Side-chain replacements in a minibinder against a glutaredoxin domain-containing protein

The target is a glutaredoxin domain-containing protein from Saccharomycetales.

Target sequence: MVSAQTTEKVKQLIKTKPVFIASKTYCPYCSATKKTIEQITKEAYVLELDEEADGAEIQEALLELTGQRTVPNVFIGGQHIGGNSDVQVLKSQDKLEEKIKAVL

Starting binder sequence: SIIDVYEELATPEQFVEMLRKVLRAARQEGEPRVAAAPQSLLADAPRGISPRRRREFFRLLREEVSEEWFIRKIA

Predicted complex (target, then binder):
């Protein structure tokens, strides 16, 4: 179902973007994640899947690569962080800023 | 649940956009009760949708589709 081209596209986003967020504009948890990360950096790469022609295929590629279908789907320095709850946990532990700053 | 998150936290504008996606998906999957109910909700501006009608939509959604369907098609 997912083309090799789309899988490679997603792998390159994960690899090359210091902070990569797969998102949907209408998702409340995506809004919360973006807000939290924007407090640390303005340079996160946010891909709004609901605005991309291949957004559904990208989401399937993310599921195949990580086991997570849902958005937000967050990567820092190529590491899969998870969703909003995972981001908020890192923030509450005072580890989120350190992790982001290390890869900028 | 993910559906609970949307009911609890979506702004009126986020709700309307989510609703549009549900309508498209329900039409494609042959879920006529879900597809039919949202049309009256789209007649109003986002802020004009009453809390009661919003709750009734989520009740219908939980009755007619699985969490897996919602995650796969919407979330």
């Amino acid at each position: 179902m997912v083309s090799a081209q789309t899988t490679e596209k997603v792998k390159q986003l994960i690899k090359t973007k210091p902070v990569f967020i797969a998102s949907k504009t209408y998702c409340p948890y995506c809004s919360a994640t973006k807000k939290t990360i924007e407090q640390i950096t303005k340079e996160a790469y946010v891909l709004e899947l609901d605005e991309e022609a291949d957004g559904a295929e990208i989401q399937e590629a993310l599921l195949e690569l990580t086991g997570q279908r849902t958005v937000p789907n967050v990567f820092i320095g190529g590491q899969h962080i998870g969703g909003n709850s995972d981001v908020q946990v890192l923030k509450s532990q005072d580890k989120l800023e350190e992790k982001i700053k290390a890869v900028l | 649940s993910i559906i609970d998150v949307y009911e609890e936290l979506a702004t009126p504008e986020q709700f309307v956009e989510m609703l549009r996606k549900v309508l498209r998906a329900a039409r494609q999957e042959g879920e006529p009760r879900v597809a039919a109910a949202p049309q009256s909700l789209l007649a109003d501006a986002p802020r004009g949708i009453s809390p009661r009608r919003r709750r009734e939509f989520f009740r219908l959604l939980r009755e007619e589709v699985s969490e897996e369907w919602f995650i796969r098609k919407i979330a």

All structures here are predicted, and every effect is computed from the modelled interface rather than measured.

The first variant is V5Y+L9I+M18I. In the starting binder, V5 rests on target Y29, L9 lies against target P28 and Y29, and M18 grazes target Y26. Computed binding goes down, so the start remains the parent sequence, the best design so far. The variant cannot be placed reliably on the target, leaving the cause unclear.

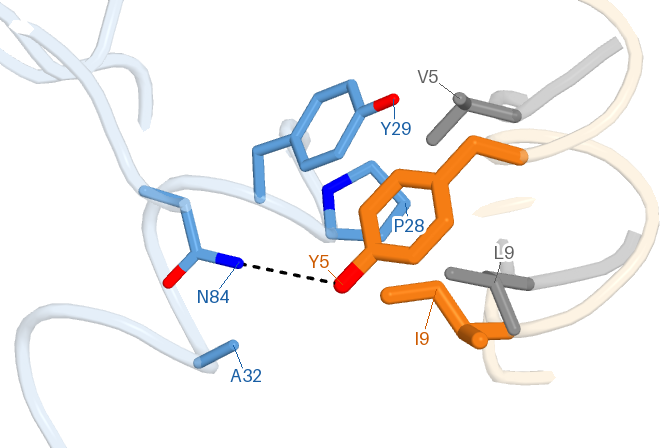
V5Y and L9I near target P28, Y29, A32 and N84, with old side chains gray, new ones orange and target residues blue. Each close-up shows one of several predicted models, with close polar atoms joined by dashes; some don't hold up in repeat predictions, and the text doesn't count them.

V5E+K21S+K73H changes V5 on target Y29, K21 on target Y26, and K73, which has no lasting contact. This is expected to be a stronger binder and becomes the parent sequence. E5 keeps the packing on target Y29 and adds a hydrogen bond, S21 still meets target Y26, and H73 brushes target K24 and Y26. Elsewhere, binder M18 settles against target Y26, R72 approaches the like-charged target R69, and A75 forms a backbone-to-backbone hydrogen bond with target V71. The added bonds plausibly help, but no single replacement can take the credit.

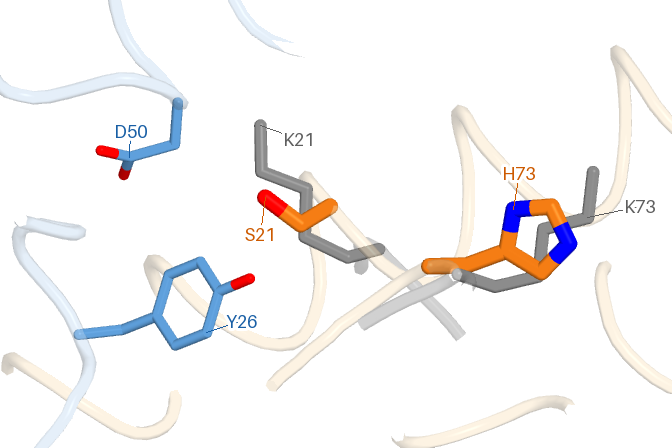
K21S and K73H, with target Y26 and D50.

E17R reverses the charge of a residue on binder helix 2 that leans on target Y26. Computed binding rises sharply, and R17 joins the parent sequence. The arginine lies against target T25 and Y26 and forms a salt bridge with target E51. Its long chain and positive tip probably suit a site where an aromatic ring sits near an acidic group.

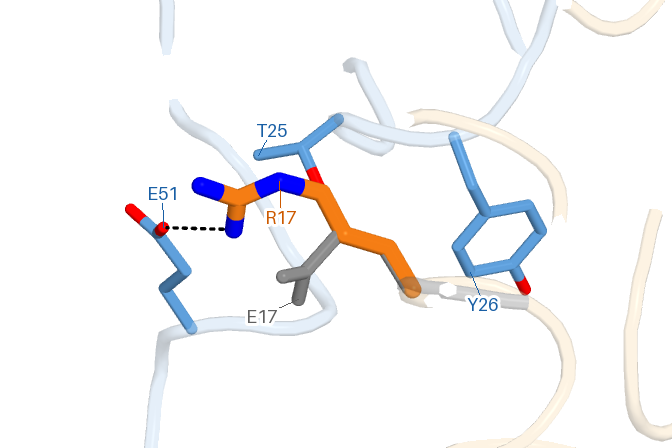
E17R, with target T25, Y26 and E51.

H73E, on binder helix 5, replaces a histidine in only glancing contact with target K24 and Y26. It is predicted to destabilize the complex and is dropped. E73 touches them just as lightly, but binder R72 moves away from target R69 and A75 loses its bond to target V71. The cost may come from a shift in the binder's C-terminal end.

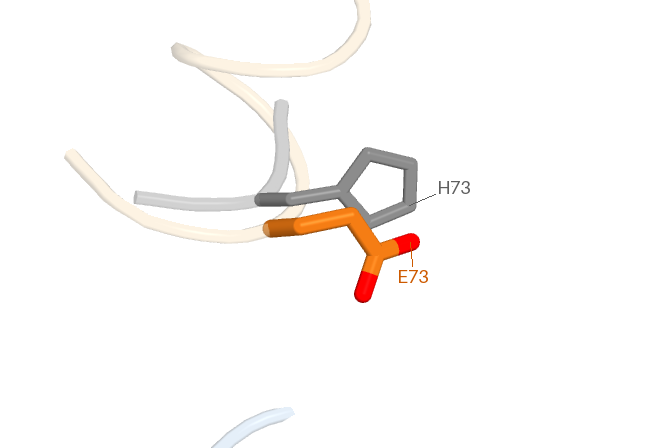
H73E, with no target residue close enough to draw.

In Q14A+S21Y+H73L, the original Q14 sits on target Y26 and hydrogen bonds to target S31, S21 meets target Y26, and H73 skims target K24 and Y26. The combination is computed to be strongly unfavorable. Y21 reaches target D50 as well as Y26, and hydrogen bonds involving backbone link L73 to target K24 and binder R24 to target D50. However, A14 lacks the bond to target S31, and binder R17 lifts off target T25 and Y26. Those losses seem to outweigh the gains.

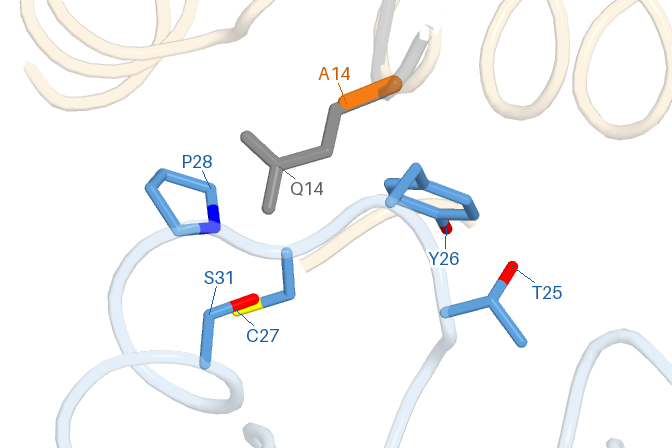
Q14A, with target T25, Y26, C27, P28 and S31.

L9Y+R17N+R72Y alters L9 on target P28 and Y29, R17 on target T25, Y26 and E51, and R72 beside target R69. A much weaker binder is expected. Y72 removes the like-charge pairing and gains hydrogen bonds to target E60 and, through backbone, R69. But Y9 keeps only target P28, and N17, though bonded to target T25 and touching Y26, has no salt bridge. The changes at 9 and 17 may mask any benefit at 72.

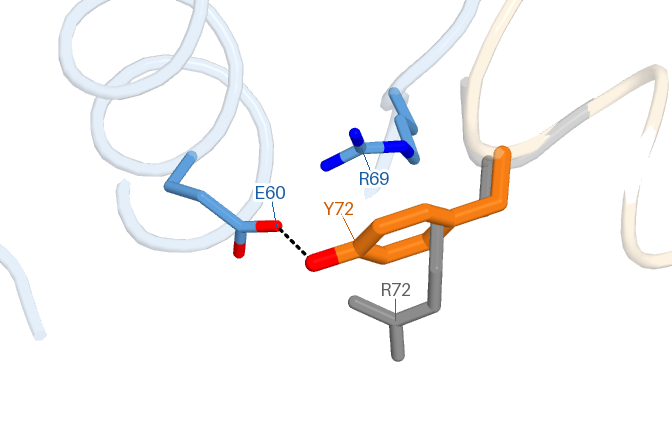
R72Y, with target E60 and R69.

E5Y replaces the glutamate on binder helix 1 that both rests on and hydrogen bonds to target Y29. Computed binding falls. The tyrosine still packs there but makes no hydrogen bond, suggesting that the carboxylate is valuable as an acceptor for the target's hydroxyl.

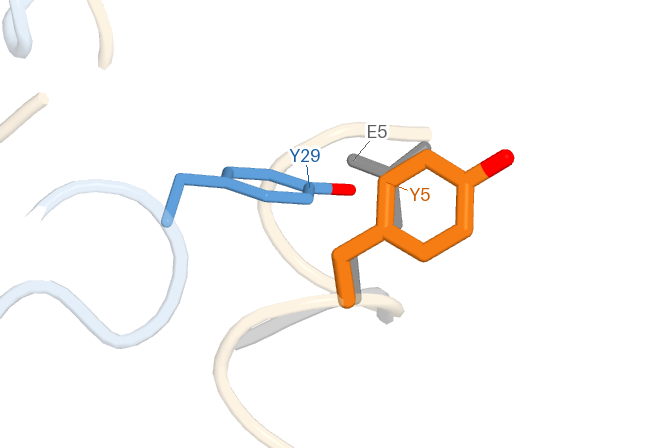
E5Y, with target Y29.

E5L puts leucine in place of that same partner of target Y29. It is predicted to destabilize the complex greatly. Packing again survives without the hydrogen bond, so a nonpolar contact alone appears to be a poor substitute. The contacts do not explain why leucine fares worse than tyrosine.

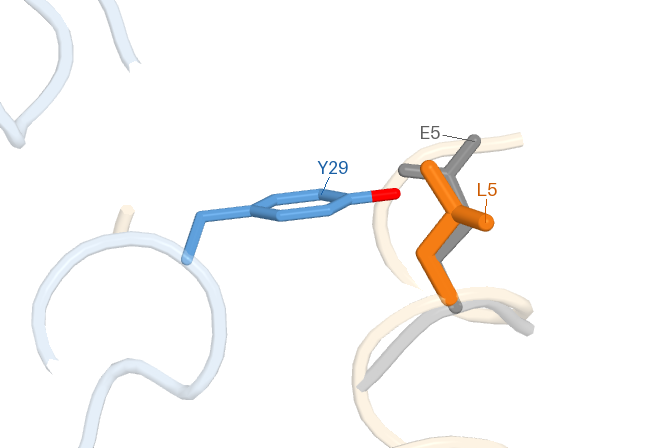
E5L, with target Y29.

Q14W swaps the glutamine touching target Y26 and S31 for tryptophan. Computed binding drops steeply, and no dependable bound arrangement emerges. The indole may be too bulky for a spot that accommodates a slim, polar amide.

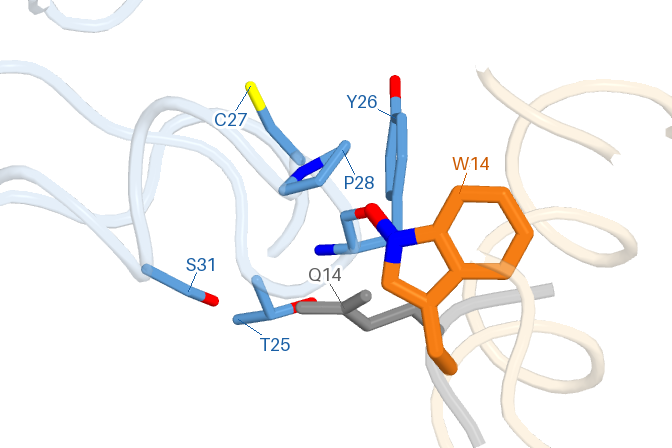
Q14W, with target T25, Y26, C27, P28 and S31.

R17P+M18G+R72K replaces the arginine bridging to target E51, the methionine on target Y26 and the arginine next to target R69. The result is computed to be highly unfavorable, and the binder's placement is too uncertain to read contacts. Proline and glycine both disfavor helices, so side by side they could disrupt helix 2, though their effect is not isolated.

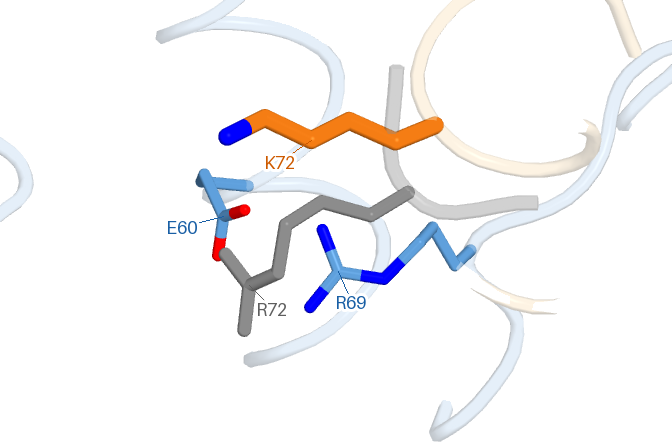
R72K, with target E60 and R69.

R17Q changes only the arginine that spans target T25, Y26 and E51. This variant is expected to be a weaker binder. Glutamine retains just the contact with target Y26, probably because it has neither the reach nor the charge for the rest.

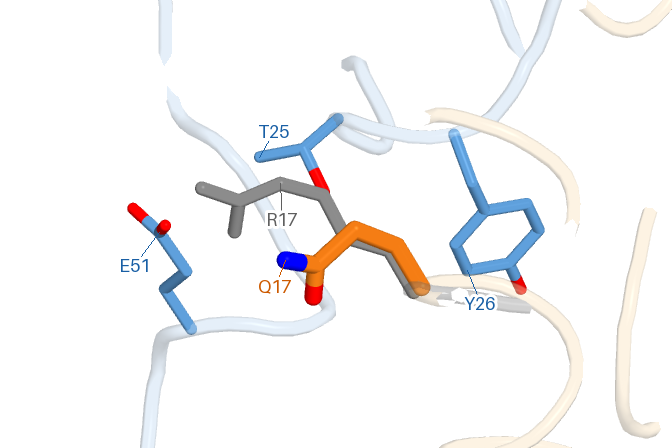
R17Q, with target T25, Y26 and E51.

Y6M replaces a tyrosine on binder helix 1 that covers target Y26, C27 and P28. The complex is predicted to be far less stable. Methionine touches only target P28, and the bond from binder A75 to target V71 disappears. A broad, rigid ring likely fits this stretch better than a flexible chain.

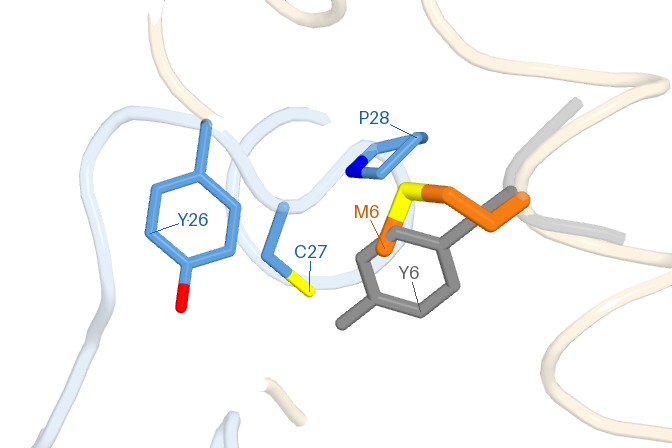
Y6M, with target Y26, C27 and P28.

R17S puts serine where arginine meets target T25, Y26 and E51. Computed binding goes down. S17 hydrogen bonds to target T25 and still touches Y26, but this apparently cannot make up for the salt bridge and wider packing.

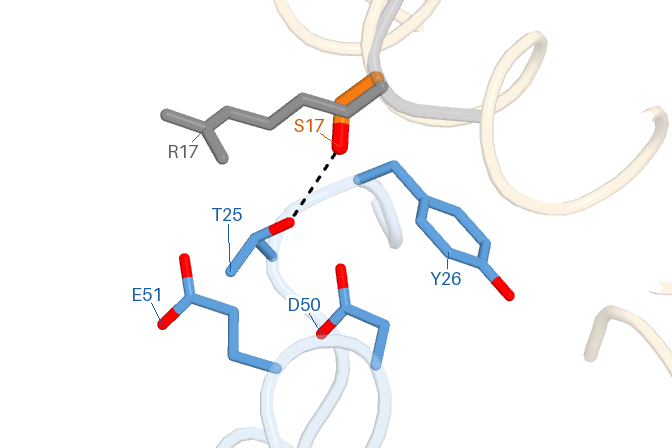
R17S, with target T25, Y26, D50 and E51.

E63Q neutralizes a residue on binder helix 4 with no persistent target contact. Computed binding is essentially unchanged, and the parent sequence keeps E63. The glutamine also stays clear of the target, which fits the lack of effect.

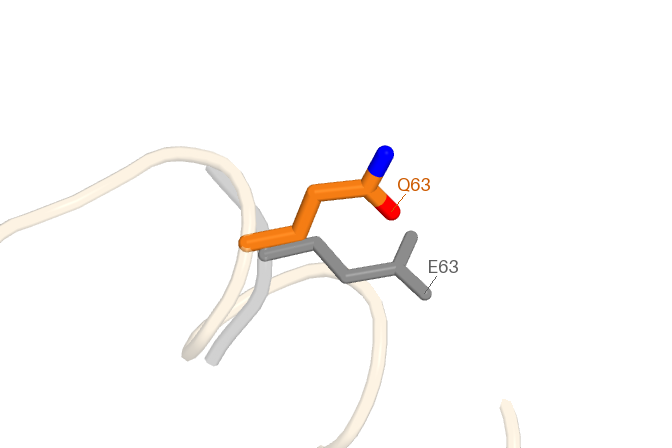
E63Q, with no target residue close enough to draw.

P38A changes a proline on binder helix 3, also without a regular partner on the target. It is predicted to stabilize the complex and enters the parent sequence. A38 makes no lasting contact either, so direct interactions do not explain the gain. Alanine may steady the helix by restoring the backbone NH that proline lacks.

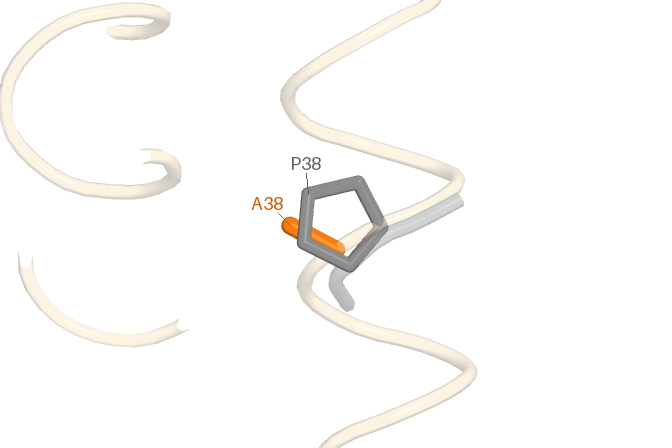
P38A, with no target residue close enough to draw.

I2V+Q14R+R17K involves I2, which grazes target Y29, Q14 on target Y26 and S31, and R17 on target T25, Y26 and E51. It is expected to be a far weaker binder. V2 loses touch with the target, while R14 preserves the glutamine's contacts. K17 keeps only target Y26, and binder A75 loses its bond to target V71. Lysine forms no salt bridge here, hinting that positive charge alone is not enough, although the other replacements may contribute.

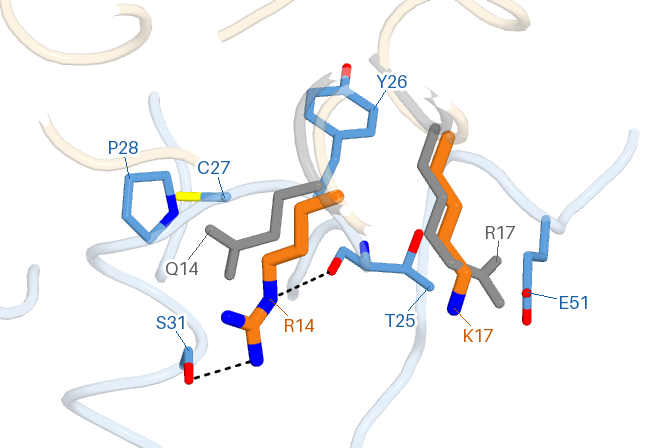
Q14R and R17K, with target T25, Y26, C27, P28, S31 and E51.

Q14W is now applied to the parent sequence carrying A38, where Q14 still contacts target Y26 and S31. It is again computed to be very unfavorable, with no reliable placement on the target. The repeat is consistent with a local problem of fit that A38 does not relieve.

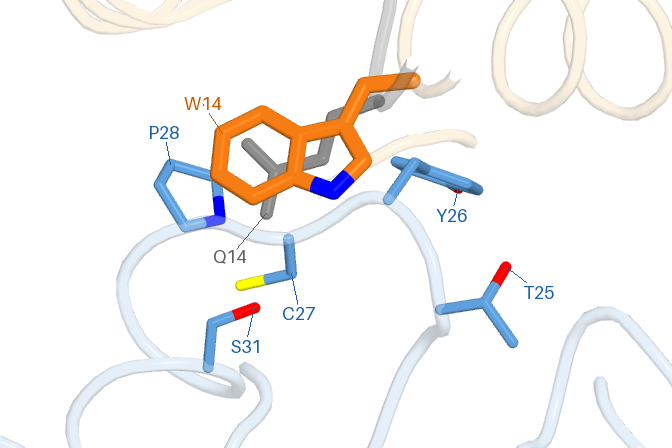
Q14W, with target T25, Y26, C27, P28 and S31.

The best design overall carries V5E+E17R+K21S+P38A+K73H. Its interface is modelled with confidence, and it is expected to be a much stronger binder than the start.

Final binder sequence: SIIDEYEELATPEQFVRMLRSVLRAARQEGEPRVAAAAQSLLADAPRGISPRRRREFFRLLREEVSEEWFIRHIA

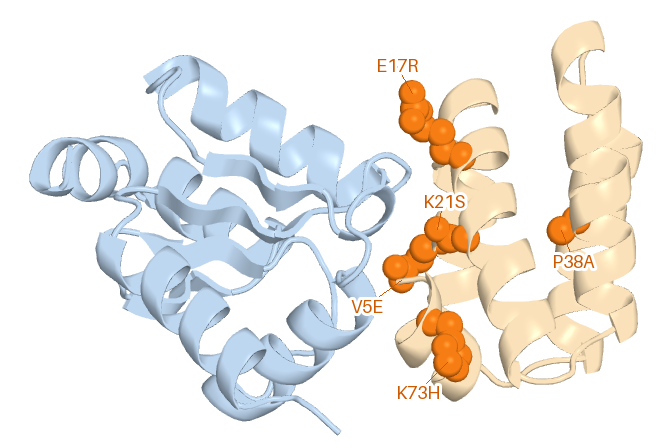
The final complex, with the target pale blue, the binder pale orange and side chains that differ from the start as orange spheres.

The predictions favor a binder that wraps the target from T25 to Y29 and adds specific polar contacts around it. On helix 1, that means glutamate at 5 to hydrogen bond with target Y29, an aromatic Y6 across target Y26 to P28, and a nonpolar L9 on target P28 and Y29. On helix 2, it means a slim polar Q14 for target S31, M18 and S21 against target Y26, and arginine at 17 to bridge to target E51, the single replacement with the largest computed gain.

At the binder's C-terminal end, the best model has R72 against target R69 and in a salt bridge with target E60, while backbone hydrogen bonds tie I74 to target K24 and Y26 and A75 to target V71. Away from the interface, alanine is preferred to proline at binder position 38. The predictions disfavor tyrosine or leucine at 5, methionine at 6, tryptophan at 14, shorter side chains at 17 and glutamate at 73, and they give little support to adding contacts at the expense of those made by Q14 and R17.